# Side-chain replacements in a minibinder against a DUF1854 protein

The target was a bacterial DUF1854 domain-containing protein, possibly a single domain of it. Its site lay along strands bearing Ser93, Phe95, Arg97, Ser100 through Asp104, Gln113 and Thr115, with Phe98 and Lys117 in loops.

Target sequence: MSLYLNPQNLHIEKASDGTLRATIEGNRCGIHVEVLRAFPISSGEKDLVLRDGGGKELGILADLQGVESAQCNLLQASLANRYFLPKITKINSIFERFGSALWDVETDRGATQITTKALHEAIYEVTPTRFMLRDTEENRYEIPDLSALDEGSRQRFSGKV

Starting binder: SSFPQQIVKVFANRMVEDYEEKRKKGKISSKKLEKIEKLAKETIKKAKDVKSIPEADELLDELDEKIYKLN

Predicted complex (target, then binder):
């Protein structure tokens, strides 16, 4: 049974081991708490499921309104960490062979190499300048603004997409 | 490891995976797959000395040619 939580009755804190703990109305507790989107395709901070380390559902936050700022920061950090979305800042190379591609890119989370299937299946155009990339392990990467990338990056991307 | 070295590793392993699917469908023998796996491992070992994308591409072409020549 899913229970929508009153943010006034929720306390979120970070334990010394770096994990989250939740206390609900002082009488329900969860350790190793995870924050999930009820609708995983959504990029928002709505309908956030709180679950303990054993997979037990503690409840759902409709949104972050009314949540104290320090706790809001903890929830947002957990959400960001779970739904990791690196932003590509430079494309150094794309090597395509056998219906797959290997990308050498720089991101806001560091330099990385991305393996994708066929580029037309791996790349989704959100707008003419904003793109999403899905690797073979279902991780997602974003190009927030293609026009803001250096000329070499734009040429390498346009020449393949 | 460098991007050219990773190219060799990633795509040599992908070739083995594709041939393993063919073996599962009965299109090649297990003995032939074993030879392909050996060739791919040798190619990956050579990747340690690869310093450029053209060199990586050449190693993959050589692997593909060796596989084509198997009976």
């Amino acid at each position: 049974m899913s229970l929508y939580l009153n943010p006034q009755n929720l306390h979120i804190e970070k334990a010394s081991d770096g994990t989250l703990r939740a206390t609900i109305e002082g009488n329900r507790c969860g350790i190793h708490v995870e924050v999930l989107r009820a609708f995983p395709i959504s990029s928002g901070e709505k309908d956030l499921v709180l679950r303990d380390g054993g997979g037990k559902e503690l409840g759902i936050l409709a949104d972050l309104q009314g949540v104290e700022s320090a706790q809001c920061n903890l929830l947002q950090a957990s959400l960001a960490n779970r739904y990791f979305l690196p932003k590509i800042t430079k494309i150094n190379s794309i090597f395509e062979r056998f219906g797959s591609a290997l990308w050498d890119v720089e991101t806001d989370r560091g330099a990385t190499q991305i393996t994708t299937k066929a580029l037309h299946e791996a790349i989704y155009e959100v707008t003419p300048t904003r793109f999403m990339l899905r690797d073979t392990e279902e991780n997602r990467y974003e190009i927030p603004d293609l026009s803001a990338l250096d000329e070499g990056s734009r040429q390498r991307f346009s020449g393949k997409v | 490891s460098s991007f050219p070295q990773q190219i060799v590793k990633v795509f040599a392993n992908r070739m083995v995976e594709d041939y393993e699917e063919k073996r599962k469908k009965g299109k090649i023998s297990s003995k032939k797959l074993e030879k392909i796996e050996k060739l791919a491992k040798e190619t990956i070992k050579k990747a340690k000395d690869v310093k450029s994308i053209p060199e990586a591409d050449e190693l993959l072409d050589e692997l593909d040619e060796k596989i084509y020549k198997l009976n």

The 71-residue minibinder faced the site with its first and third helices. Throughout, residues numbered 93 or higher belong to the target, and the rest to the binder. All structures and binding outcomes were computed, not measured. Each variant was compared with the parent sequence, meaning the best design up to that point.

## F3I/Q6V

My read on F3I/Q6V was a large loss in predicted affinity, with no reliable binding pose. The binder's Phe3 had spread across the target's Ser93, Phe95, Leu102, Trp103, Asp104 and Gln113, while Gln6 rested against Gln113. Shorter, branched side chains may have covered this patch poorly, though neither replacement could be blamed alone.

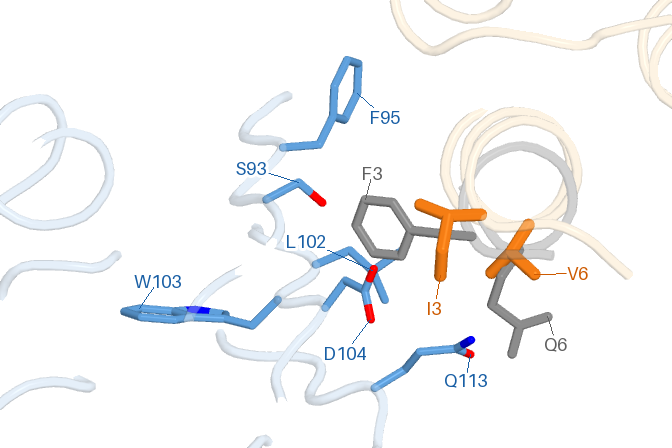
F3I/Q6V near Ser93, Phe95, Leu102 and Gln113, with old side chains gray, new ones orange and target residues blue. Each close-up shows one of several predicted models, with close polar atoms joined by dashes; the text follows the consensus of the predictions, so the two can differ.

## F11R/E20K

Here F11R/E20K sharply lowered predicted binding and left the pose uncertain. Phe11 had lain against Phe95, Arg97 and Ser100 through Leu102, whereas Glu20 made no consistent contact. I suspected the positive charge placed on a greasy surface beside Arg97.

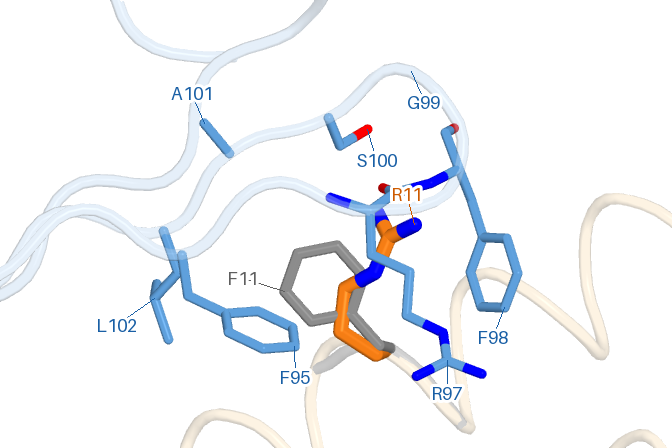
F11R overlaid on the parent pose, near Phe95, Arg97 and Leu102.

## L60N

My guess from the prediction was that L60N greatly weakened binding. Leu60 had covered Phe95 and Arg97, and the variant found no convincing pose. A small polar amide was probably a poor substitute against an aromatic ring and arginine's hydrocarbon stem.

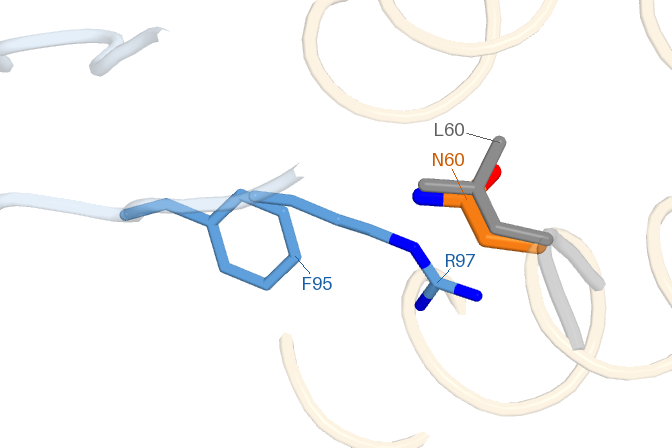
L60N overlaid on the parent pose, beside Phe95 and Arg97.

## F11V

For F11V, my read was a steep drop in modelled affinity, without a dependable pose. Valine kept the position hydrophobic but was probably too short to bridge Phe95 and the stretch around Ala101.

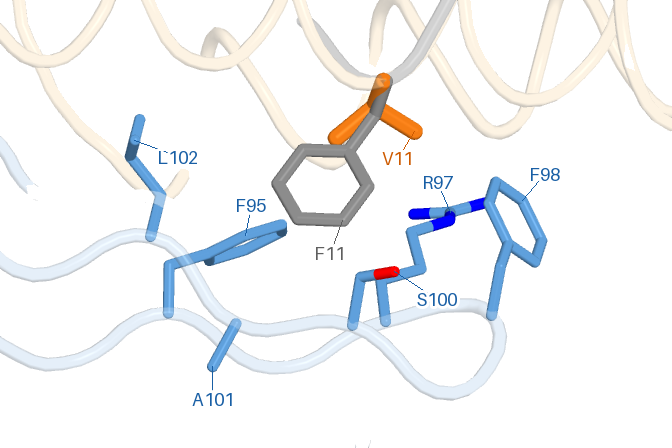
F11V overlaid on the parent pose, near Phe95, Ser100, Ala101 and Leu102.

## S2Y/R14Q

Here S2Y/R14Q kept predicted binding about steady. Tyr2 leaned on Gln113, which serine had only grazed. Gln14 gave up arginine's hydrogen bonds to Ser100 and the Phe98 backbone, merely brushing Ser100 and Lys117. The effects may have cancelled, and the parent sequence stayed.

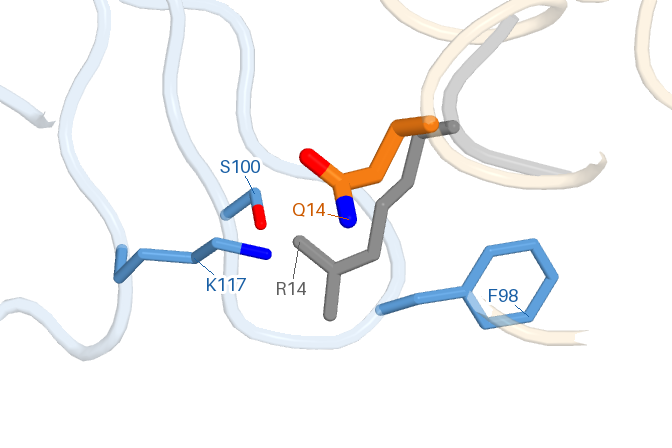
R14Q beside Phe98, Ser100 and Lys117.

## F3Y/L60W

F3Y/L60W, I gathered, weakened predicted binding severely, and no trustworthy pose emerged. It added a hydroxyl to the ring near Leu102 and put a bulky indole against Phe95 and Arg97. Either could have crowded the interface.

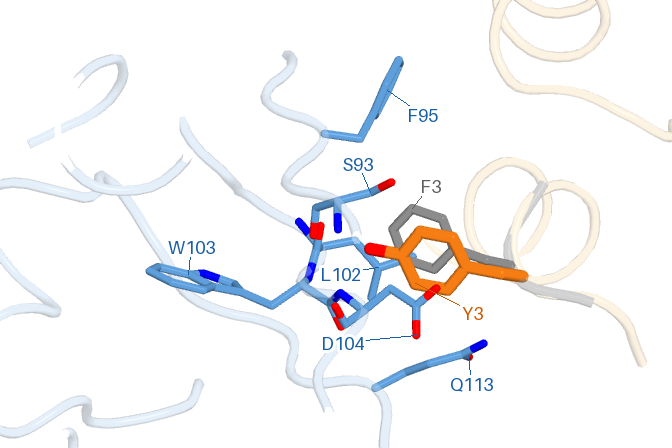
F3Y overlaid on the parent pose, near Ser93, Leu102 and Asp104.

## D61W

My read on D61W was a plain loss in computed affinity, with the pose in doubt. Asp61 had formed a salt bridge with Arg97, a pairing that neutral tryptophan could not supply.

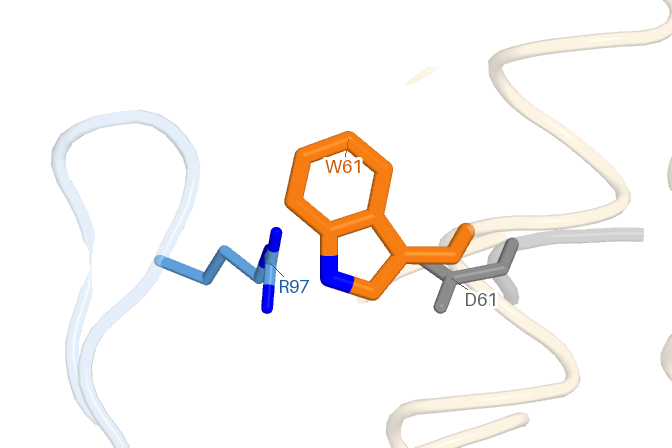
D61W beside Arg97.

## F11M/D64E

Here F11M/D64E raised predicted binding and became the parent sequence. Flexible Met11 kept most of phenylalanine's contacts, trading Leu102 for Phe98. Asp64 had made no lasting contact, but the longer Glu64 reached a salt bridge with Arg97 and lay against Phe98.

Leu60 also met Phe98, and Asp57 gained a backbone hydrogen bond with Arg97, while Phe3 slipped off Phe95. Closer engagement around Arg97 and Phe98 plausibly explained the gain, which belonged to the pair.

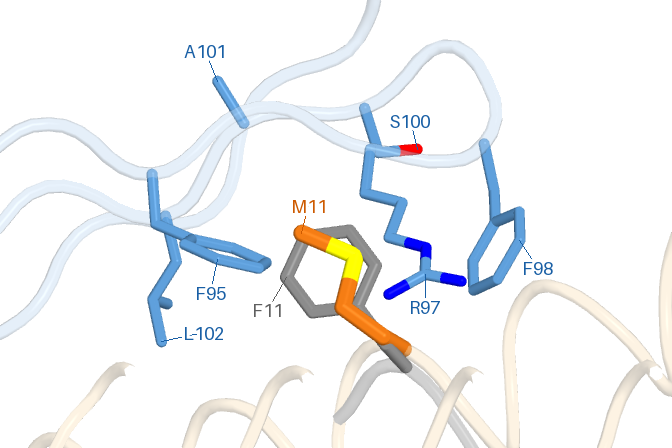
F11M among Phe95, Arg97, Phe98 and Leu102.

## L60F

My guess, going by the model, was that L60F weakened binding considerably. Phe60 touched Phe95, Arg97 and Phe98 just as leucine had, while Met11 shifted from Arg97 to Leu102. Those contacts hardly explained such a drop, though the rigid ring may have fitted awkwardly.

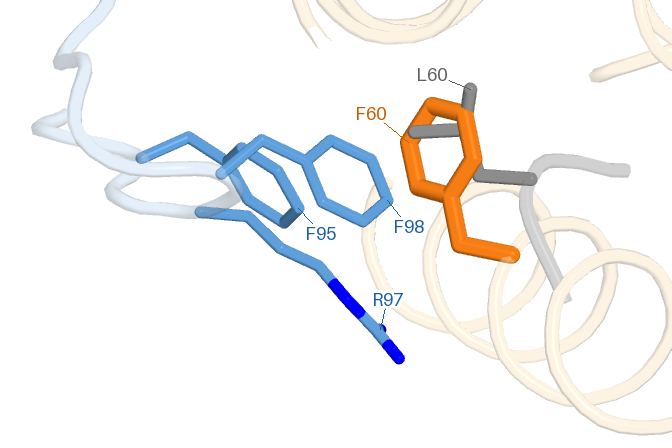
L60F against Phe95, Arg97 and Phe98.

## R14L/I53M

I read R14L/I53M as a large loss in predicted affinity, with no credible pose. Leucine removed a positive charge near Lys117 but could not keep Arg14's hydrogen bond to Ser100. Methionine simultaneously replaced the branched Ile53 on Phe95, so the cause stayed ambiguous.

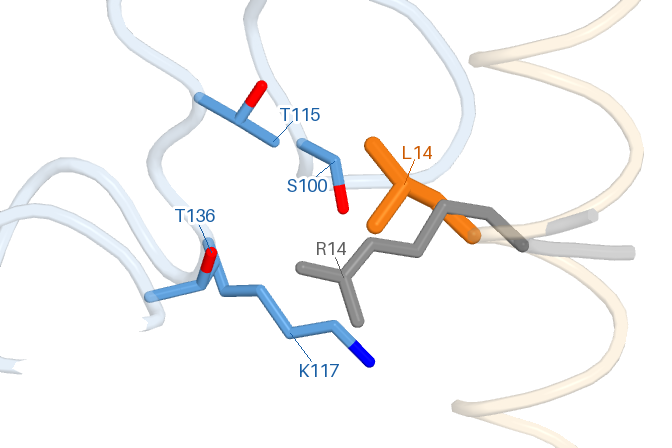
R14L near Ser100, Thr115 and Lys117.

## L60F/E64D

Here L60F/E64D lowered modelled binding drastically and left the pose unresolved. Shortening Glu64 presumably withdrew its reach to Arg97 and Phe98, but L60F alone had already been very costly.

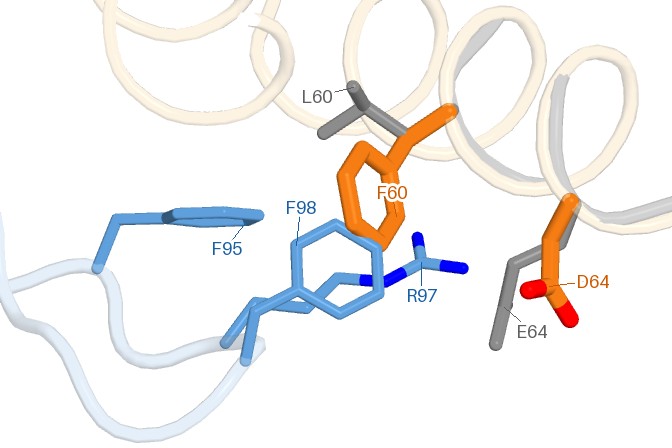
L60F/E64D overlaid on the parent pose, beside Phe95, Arg97 and Phe98.

## M15L

My guess was that M15L strengthened binding, as predicted, and it was carried forward. Both side chains rested on Phe98. Elsewhere, Phe3 regained Phe95 and Ile7 lost a contact with Leu102. Less flexible leucine may have seated better against the ring, although the contacts did not settle this.

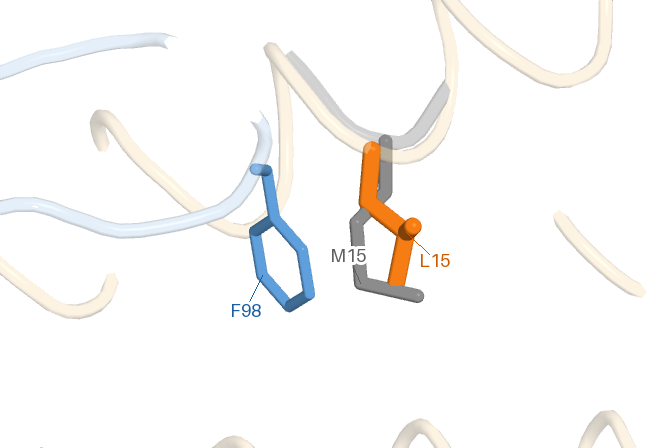
M15L against Phe98.

## R14S

My read on R14S was a gain in predicted affinity, making it the new parent sequence. Serine kept the hydrogen bond to Ser100 and restored one to the Phe98 backbone, though Phe3 left Phe95 and Gln6 left Leu102. A compact, uncharged hydroxyl seemed to suit this turn, where the longer glutamine had made neither bond.

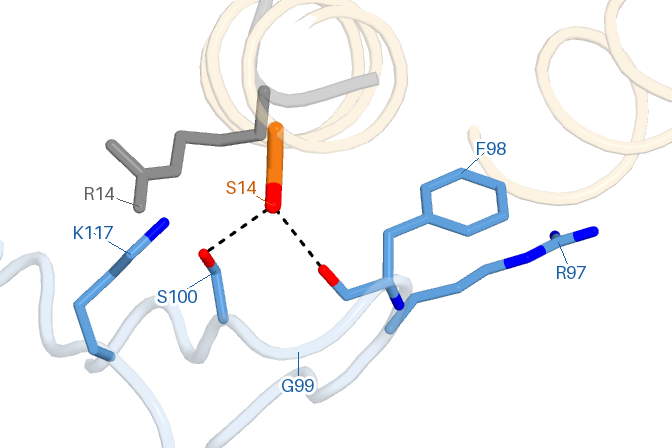
R14S near Phe98, Ser100 and Lys117.

## L15M/I53L

Here L15M/I53L cut predicted binding heavily. Met15 still met Phe98 and Gln6 regained Leu102, but Leu53 lost isoleucine's contact with Phe95 and only skimmed Ser93. Branching position may have mattered at 53, although this variant also undid the favorable M15L.

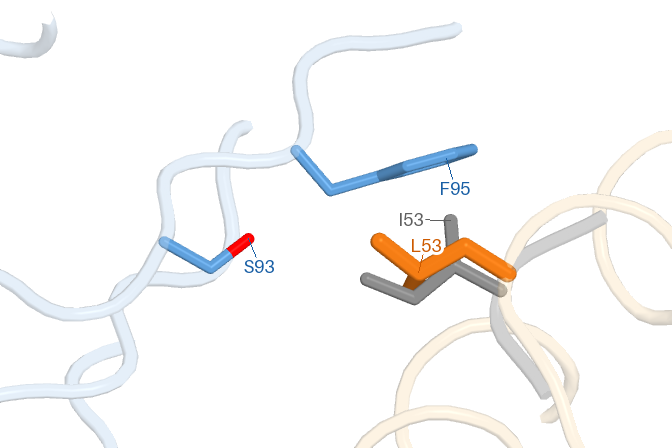
I53L near Ser93 and Phe95.

## Q6K/M11R

Q6K/M11R, by my reading of the prediction, weakened binding greatly and gave no reliable pose. Lysine replaced the glutamine against Gln113, and arginine again entered the largely nonpolar space beside Arg97. Charge repulsion was plausible, but arginine at 11 had never been tested alone.

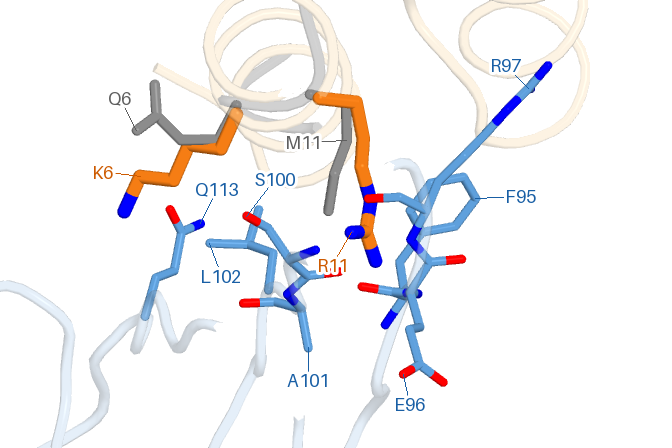
Q6K/M11R overlaid on the parent pose, near Phe95, Arg97, Leu102 and Gln113.

## F3W/L60M

My read on F3W/L60M was a major loss in computed affinity. Trp3 kept phenylalanine's contacts and added a hydrogen bond to Ser93, while Met60 held Arg97 and Phe98 but let go of Phe95. Uncovering that ring or accommodating the larger indole may have outweighed the new bond.

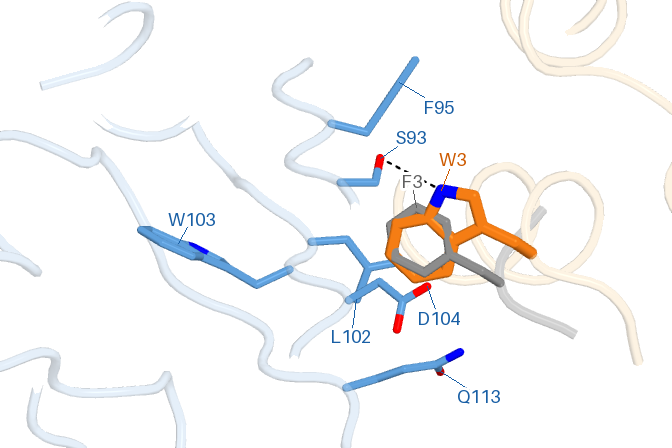
F3W near Ser93, Leu102, Trp103 and Asp104.

## F3L

Here F3L lowered predicted binding. Leu3 retained only Asp104, losing Ser93, Leu102, Trp103 and Gln113. Hydrophobicity alone seemed insufficient on a patch that phenylalanine's flat ring could span.

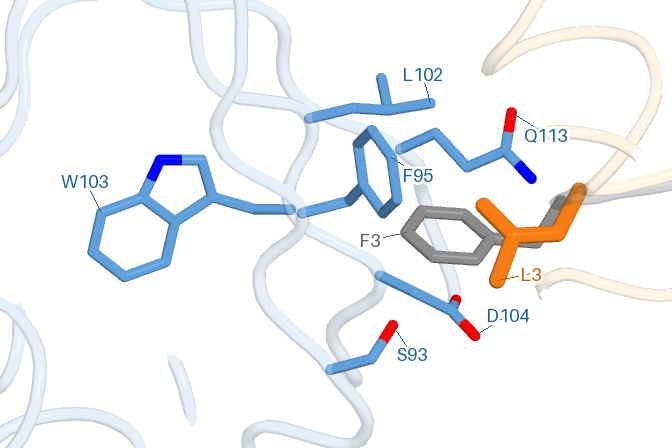
F3L near Ser93, Leu102, Asp104 and Gln113.

## S2N/D18N

My guess from the model was that S2N/D18N strengthened binding, and both replacements were kept. Two glancing contacts became hydrogen bonds, Asn2 to Gln113 and Asn18 to the Phe98 backbone, and Phe3 returned to Phe95. Asparagine's amide can donate a hydrogen bond where aspartate normally cannot, though neither replacement was isolated.

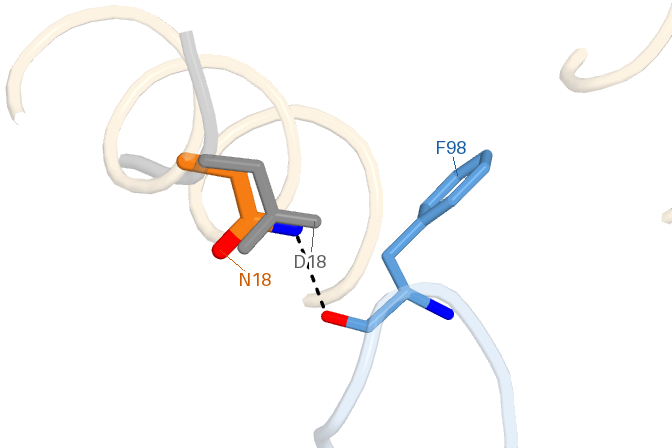
D18N beside Phe98.

## F3W/D61V

I read F3W/D61V as a large loss in expected affinity. Trp3 again bonded to Ser93 but lacked the Phe95 contact, and Val61 only grazed Arg97, forfeiting the salt bridge. Met11 picked up Leu102, but hydrogen bonds disappeared between Asn2 and Gln113, Ser14 and Phe98, and Asp57 and Arg97, suggesting a wider disturbance.

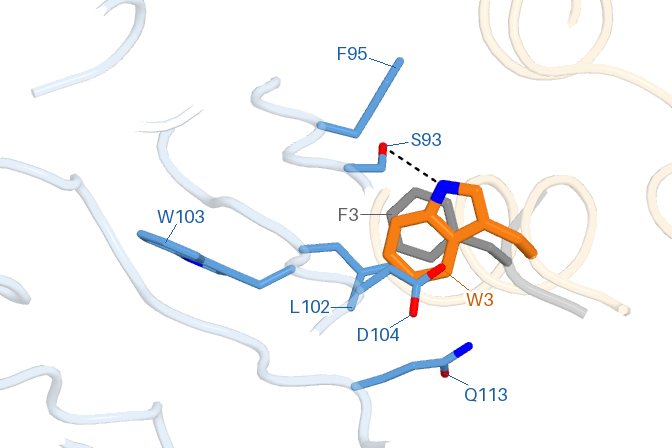
F3W near Ser93, Phe95, Leu102 and Gln113.

## The final design and the target's preferences

The best design carried S2N/F11M/R14S/M15L/D18N/D64E. It was predicted to bind far better than the start, with a confidently modelled interface.

Final binder: SNFPQQIVKVMANSLVENYEEKRKKGKISSKKLEKIEKLAKETIKKAKDVKSIPEADELLDELEEKIYKLN

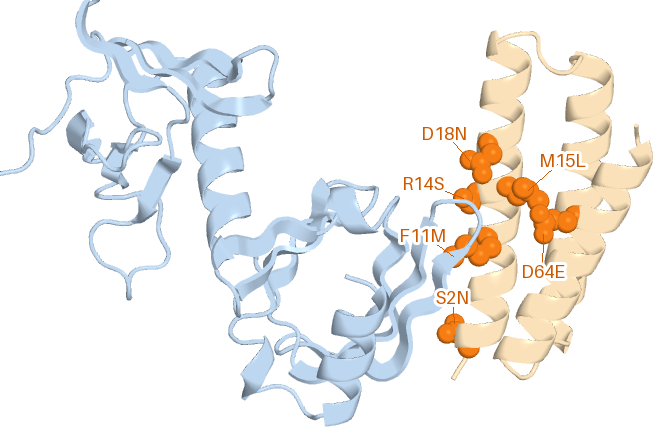
The final complex, with the target pale blue, the binder pale orange and side chains changed from the start as orange spheres.

The predictions favored a closely fitted hydrophobic center. Phe3 spanned the strands around Leu102, with Val10 alongside, while Ile7, Met11, Ile53 and Leu60 covered the target's Phe95, and Leu15 met Phe98. Position 11 appeared to need a long nonpolar side chain, either methionine or phenylalanine.

Around that center, they favored acids facing Arg97, namely Asp57, Asp61 and the longer Glu64, with Glu17 pairing with Lys117 in the final model. Small neutral hydrogen-bonding groups suited the edges: Ser14 and Asn18 at the Phe98 turn, and Asn2 at Gln113.

The changes to avoid, on these predictions, were shortening position 11 or making it positive, and removing the acid at 61. Every variant replacing Phe3, Ile53 or Leu60 also fared worse, even with similar hydrophobic residues, although many carried a second replacement that could have shared the blame.